Client: The target is phosphocarrier protein HPr: MAERRVKVGSSVGLHARPANLFCSAAKQQPAKVTIGTADGERGPVDAASILSVMGLGVRSGEEVVLTSSDDADGETAVATLADLLVRDLDSAPA

The starting minibinder is: QIHLSNAAIAREIERLIRRLERAMAAGDAAEVERIEQESKAFLNRYAVGDGMPDRVNRLADRLNGLFMEWRASQ

The two are predicted to dock like this:
């Protein structure tokens, strides 16, 4: 399995605005990605499903695990989404 | 091919919230599950995108909050 662990950089966690950006990116990936909390207590859920992602209740700085297929597409997908999650996606302009 | 305005998207989320609040007050778990599936489909189709206005995002957060509250109470 392609797998990446990442701490969420968004100052508000994966609320609707940052979750929206993340799910939009997940829909564009060449492979399906699942996301869950690193402690295994919440998820995994489909990274492209915004209500499921928000339902994880991920807070700022909480570690999540991204998982995908064990091939080049899956490696690309988890790397891309992990890179996105470390950023503060909540800093959109007013 | 159906396009919805941001106002129409907000109104539909508000409608889902009211329907969910009624189902929760009634303890109607089957209806809560149906609303959840409808909410997933609607949000994934219409409420995902970089330019989504704050009002829509706040309504989506409120809807999610109700589902989390329901799950915690079960």
């Amino acid at each position: 399995m392609a797998e990446r662990r990442v701490k969420v950089g968004s100052s508000v966690g994966l609320h609707a605005r940052p979750a929206n950006l993340f799910c939009s990116a997940a829909k564009q990936q060449p492979a399906k990605v699942t996301i869950g909390t690193a402690d295994g207590e919440r998820g995994p859920v489909d990274a492209a499903s915004i209500l499921s992602v928000m339902g994880l209740g991920v807070r700022s700085g909480e570690e999540v695990v991204l998982t995908s297929s064990d091939d080049a597409d899956g490696e690309t997908a988890v790397a891309t989404l992990a890179d996105l999650l470390v950023r503060d996606l909540d800093s959109a302009p007013a | 091919q159906i396009h919805l305005s941001n106002a129409a998207i907000a109104r539909e989320i508000e409608r889902l919230i009211r329907r969910l609040e009624r189902a929760m007050a009634a303890g109607d778990a089957a209806e809560v599950e149906r609303i959840e599936q409808e909410s997933k489909a609607f949000l994934n189709r219409y409420a995902v995108g970089d330019g989504m206005p704050d009002r829509v995002n706040r309504l989506a957060d409120r809807l999610n909050g109700l589902f989390m509250e329901w799950r915690a109470s079960q």

Consultant: Every structure and binding outcome here is computed rather than measured.

Client: Does N64L strengthen the binder's hold on the target?

Consultant: No, predicted binding gets far weaker. N64, in binder helix 3, hydrogen-bonds to the backbone of target M54 and G55. Leucine's side chain cannot do that, which may be why the design finds no reliable placement. The starting sequence remains our template.

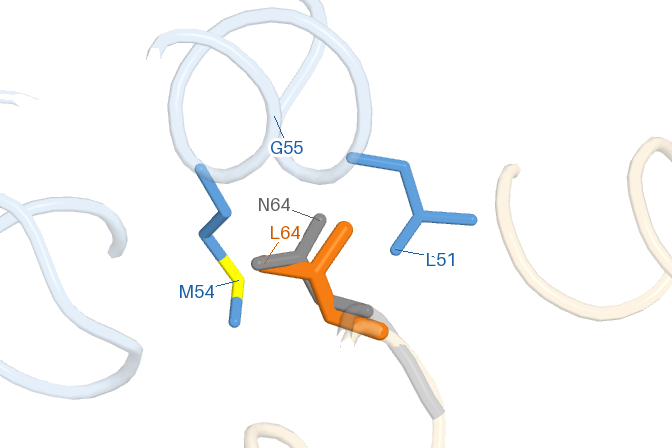
N64L beside target L51, M54 and G55, with the old side chain gray, the new one orange and target residues blue. The close-ups each come from a single predicted structure, whose polar contacts are dashed; the text goes by what most predictions agree on, which may be fewer bonds.

Client: How would you classify N44D?

Consultant: Affinity-enhancing, by prediction. In helix 2, aspartate keeps asparagine's hydrogen bonds with target K27 and the I50 backbone, and adds one to target S49. A carboxylate plausibly suits these neighboring hydroxyl and backbone donors. This design becomes the template.

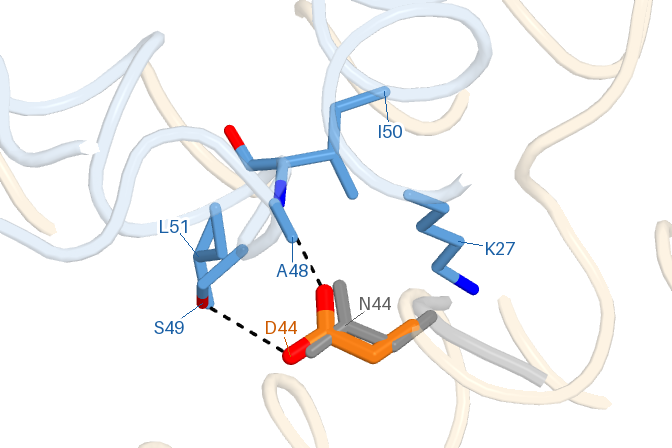
N44D among target K27, S49, I50 and L51.

Client: Is D44W+R71L neutral for binding?

Consultant: No, it's predicted to be very detrimental, with no dependable pose. Bulky tryptophan cannot reproduce D44's bonds to target S49 and I50, whereas R71 in helix 3 only grazes target G55. That points toward D44W, though neither edit is isolated.

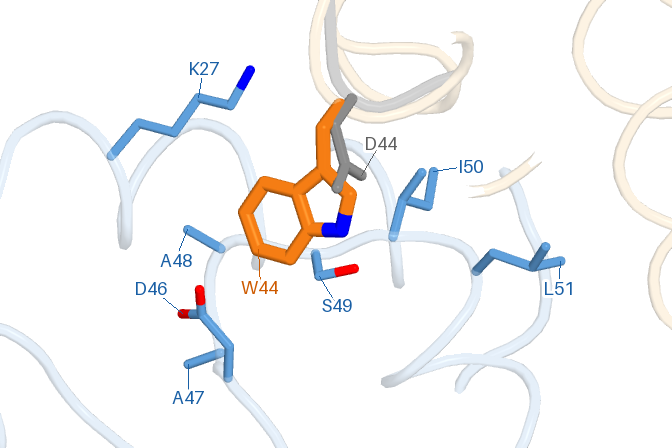
D44W laid onto the earlier pose, near target K27, S49 and I50.

Client: Briefly, how does M52R change binding?

Consultant: It erodes predicted binding. Methionine and arginine alike only brush target N20 from this binder loop, so the contacts don't explain the loss.

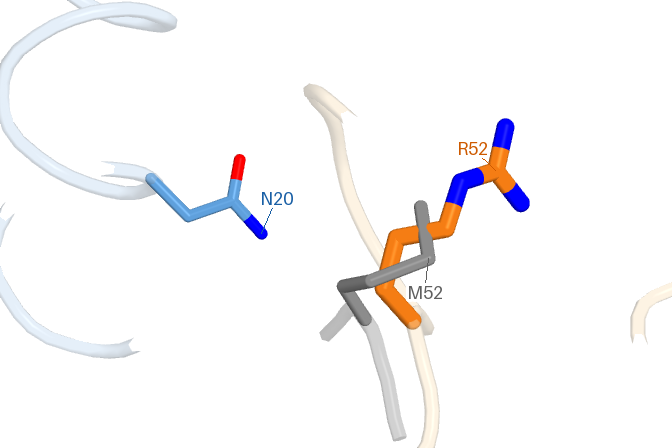
M52R beside target N20.

Client: Up, down or flat for F67H?

Consultant: Down, in the model. F67 in helix 3 rests against target L51, while histidine scarcely reaches it. A smaller, more polar ring is probably a poorer cover for that hydrophobic side chain.

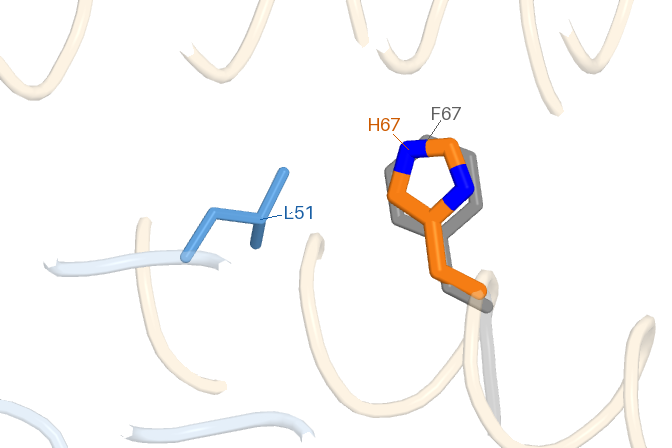
F67H beside target L51.

Client: Any binding penalty from N57R?

Consultant: Yes, a large predicted penalty. This helix 3 position still lies against target A16 and R17, but loses its hydrogen bond to target N20, and binder L43 slips off target I50. Placing a positive charge beside R17 may also cause repulsion.

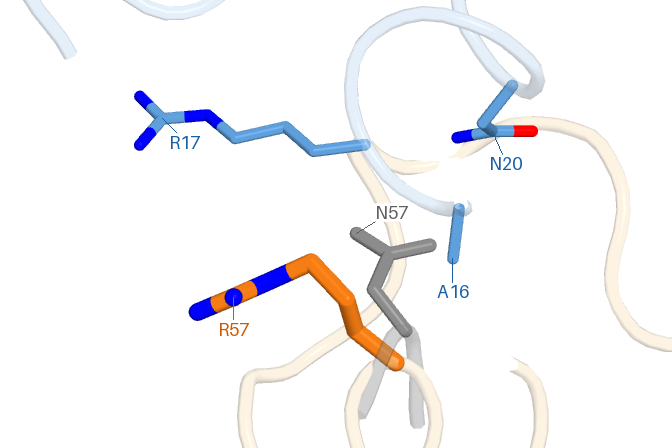
N57R with target A16, R17 and N20.

Client: Does S39A+D50E strengthen binding?

Consultant: No, modelled binding stays about the same, and the template is unchanged. Before and after, position 39 in helix 2 only skims target L51, as loop position 50 does target S24. Binder N64 loses its bond to target G55 without evident net cost.

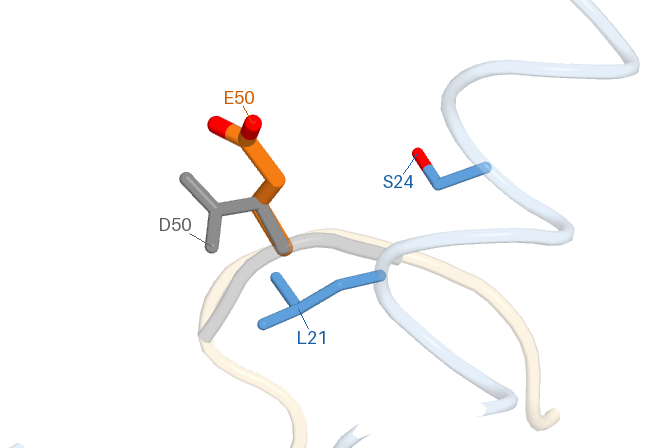
D50E near target L21 and S24.

Client: Is D44S affinity-enhancing, affinity-reducing or neutral?

Consultant: Strongly affinity-reducing, as computed, and no trustworthy pose emerges. Serine is polar, but shorter and uncharged, so it probably cannot bridge target S49 and the I50 backbone as aspartate does.

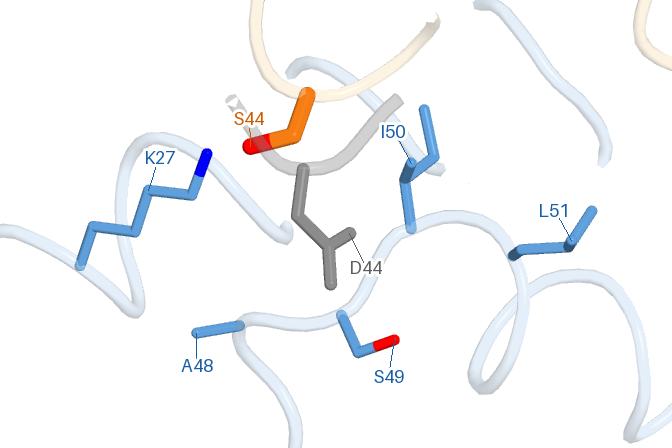
D44S among target K27, S49, I50 and L51.

Client: Is M52F+N57F a neutral change?

Consultant: No, it's predicted to be beneficial. F57 trades the hydrogen bond to target N20 for packing across A16, R17 and N20, while binder A47 also loses its backbone bond to N20. F52, like methionine, hardly meets the target. The broad ring at 57 seems the likelier contributor, but the edits come together. Both enter the template.

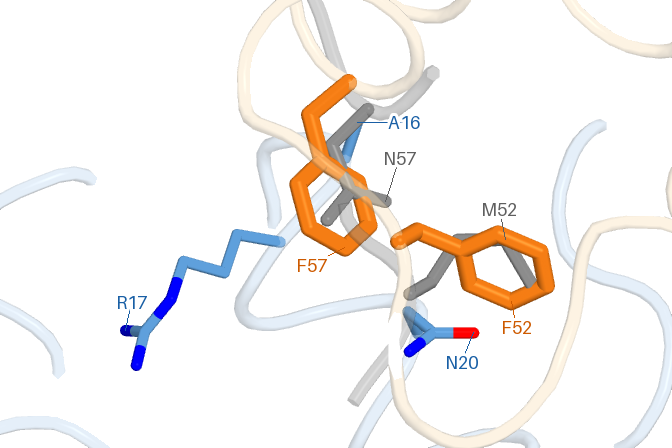
M52F+N57F with target A16, R17 and N20.

Client: What does A47M+F57Y do to binding?

Consultant: It leaves predicted binding about as is. Y57 keeps the ring's packing and hydrogen-bonds to target N20, as does the backbone of binder M47. However, binder V48 loses its packing against target C23, S24 and K27, so gains and losses may cancel. Neither edit is kept.

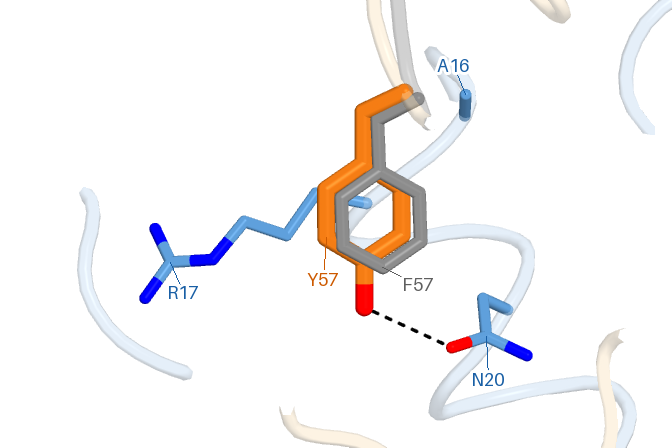
F57Y with target A16, R17 and N20.

Client: Does V48T+F57W send binding up, down or nowhere?

Consultant: Far down, by prediction. V48 in the binder loop nestles against target C23, S24, K27 and I50, while the more polar threonine merely grazes K27. W57 keeps phenylalanine's partners, but binder N64 comes away from target L51. Lost loop packing, extra ring bulk or both could be responsible.

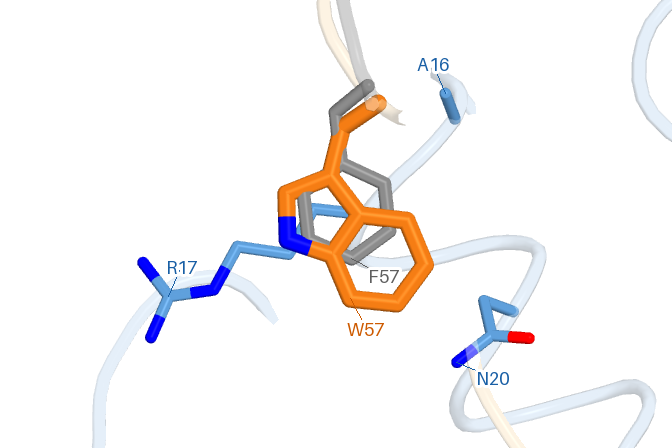
F57W with target A16, R17 and N20.

Client: Is there a penalty for K40M+A47P?

Consultant: Yes, a heavy one is expected, and the binder has no convincing placement. In the template, K40 in helix 2 leans on target L51, and loop residue A47 lightly touches target N20 and I50. Proline could distort the loop, but its effect can't be separated from replacing the lysine.

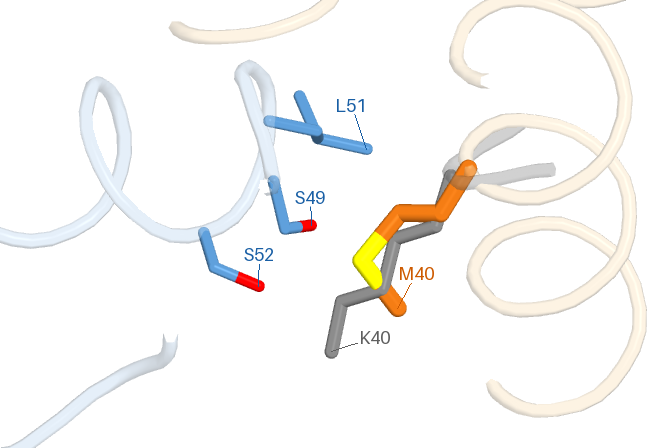
K40M laid onto the earlier pose, near target S49, L51 and S52.

Client: Does F57L+D61E make binding stronger?

Consultant: No, computed binding gets weaker. Leucine loses the ring's contact with target R17. In helix 3, D61 hydrogen-bonds to target H15 and the A16 backbone, whereas the longer glutamate only rests against A16. Binder D44 also loses its bonds to target K27 and I50, suggesting the pair unsettles the wider interface.

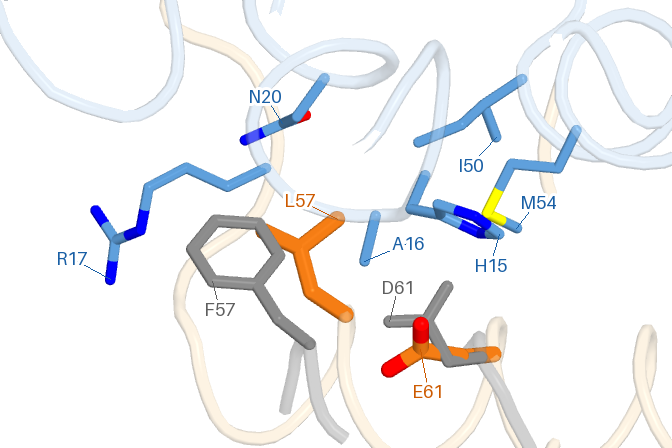
F57L+D61E with target H15, A16, R17 and N20.

Client: Which class does V48K+D61E fall into?

Consultant: Sharply affinity-reducing, in the prediction. Lysine gives up valine's packing and just skims target S24, perhaps because a long, charged chain fits that partly nonpolar patch poorly. E61 bonds to the target's A16 backbone but loses H15, and binder D44 again loses bonds. Either edit could contribute.

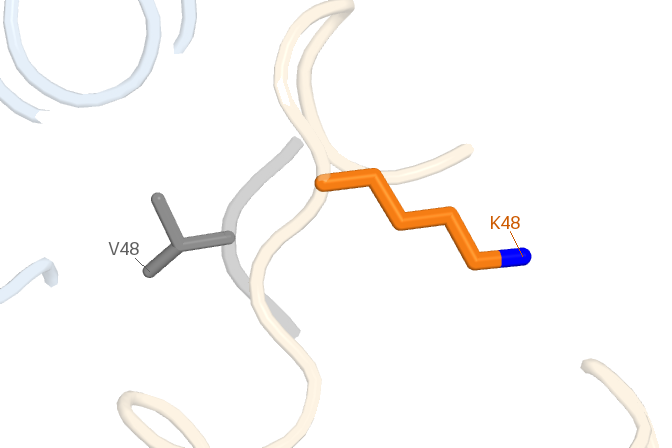
V48K, with the old binder laid onto the new pose and no target residue close enough to draw.

Client: Is E36Y neutral as far as binding goes?

Consultant: Yes, essentially neutral in the model. From helix 2, tyrosine settles against target L51, which glutamate hardly reaches. Binder K40, L43 and F67 already cover that leucine, so more contact may add little. The template keeps E36.

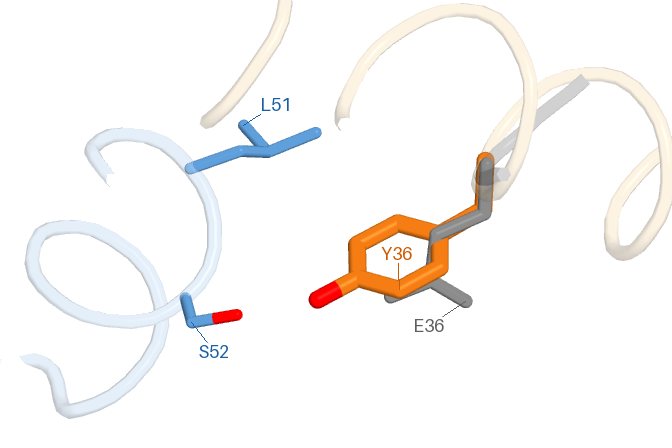
E36Y near target L51 and S52.

Client: How does N64I+R71Q affect binding?

Consultant: It severely erodes predicted binding, leaving no credible pose. Isoleucine cannot supply N64's side-chain hydrogen bonds to the backbone of target M54 and G55. That echoes N64L, although a contribution from R71Q, at the interface's edge, can't be excluded.

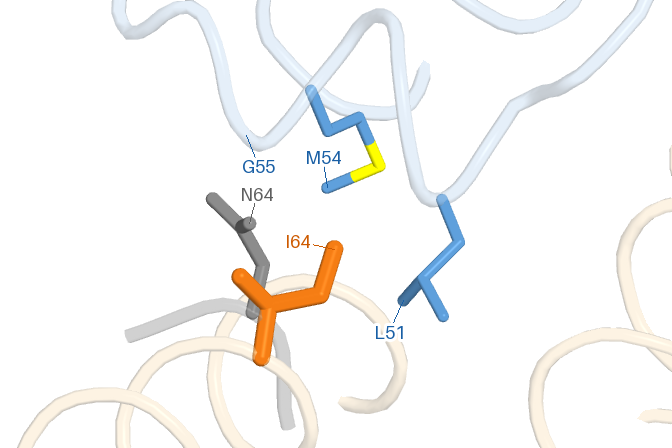
N64I beside target L51, M54 and G55.

Client: And N64S: up, down or flat?

Consultant: Steeply down, as modelled. Serine keeps the bond to target G55 but loses the one to M54, along with packing against L51 and M54. Binder D61 also stops packing against target H15. The site seems to need asparagine's reach as well as its polarity.

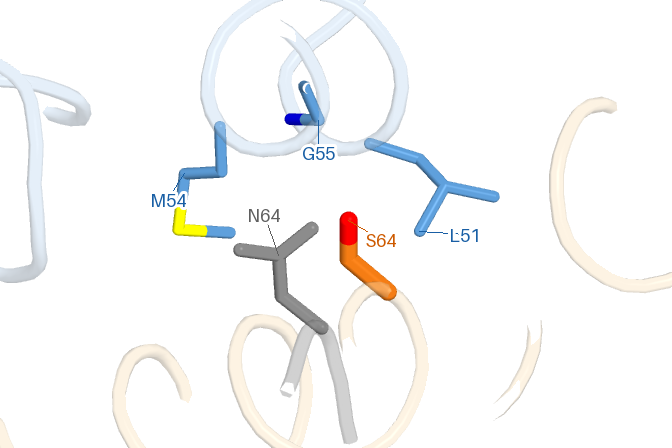
N64S beside target L51, M54 and G55.

Client: Any penalty from A47L+D50P?

Consultant: None; it's a predicted bonus. Leucine reaches hydrophobic target I50, which alanine only brushes, and its backbone bonds to target N20. Binder G49 gains a backbone bond to target S24, while binder V48 leaves target C23, S24 and I50. Position 50 makes no lasting contact either way, though proline may stiffen the loop. The credit can't be divided, and both edits join the template.

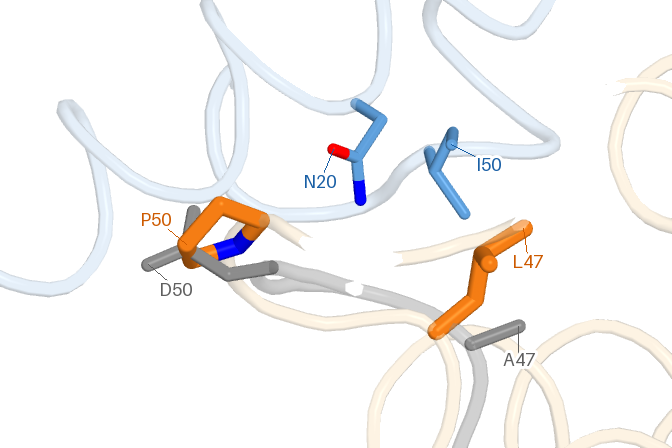
A47L+D50P near target N20 and I50.

Client: Which design is best overall?

Consultant: The one carrying N44D+A47L+D50P+M52F+N57F, with a confidently modelled interface and far better predicted binding than the start: QIHLSNAAIAREIERLIRRLERAMAAGDAAEVERIEQESKAFLDRYLVGPGFPDRVFRLADRLNGLFMEWRASQ

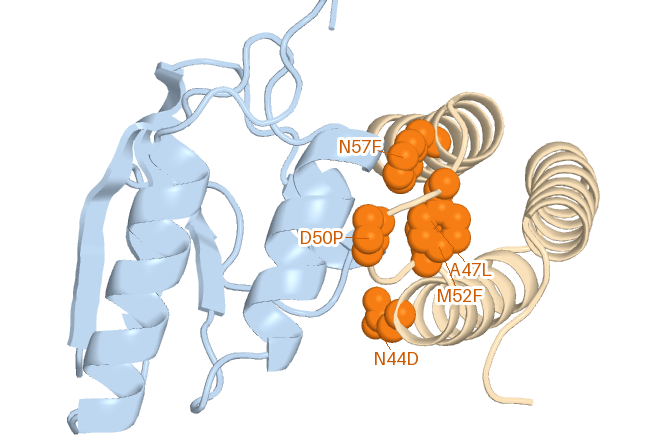
The final complex, with the target pale blue, the binder pale orange and side chains that differ from the start as orange spheres.

Client: So what does this target want from a binder?

Consultant: The predictions favor precisely sized polar side chains facing the target's backbone: aspartate at binder position 44 for target S49 and I50, and asparagine at 64 for target M54. Aspartate at 61 seems to suit target H15 and A16, though that evidence comes from paired edits.

Around these, they favor nonpolar packing: binder F67, L43 and the carbon chain of K40 against target L51, and phenylalanine, or perhaps tyrosine, at 57 across target A16, R17 and N20. The favored binder loop puts L47 on target I50 and V48 on target K27, with backbone bonds to target N20 and S24.

They argue against serine at binder position 44 or 64, leucine at 64, histidine at 67, and arginine at 52 or 57. Tryptophan at 44 or 57, proline at 47, polar or charged residues at 48, glutamate at 61 and isoleucine at 64 are also suspect, though each appears only alongside another edit.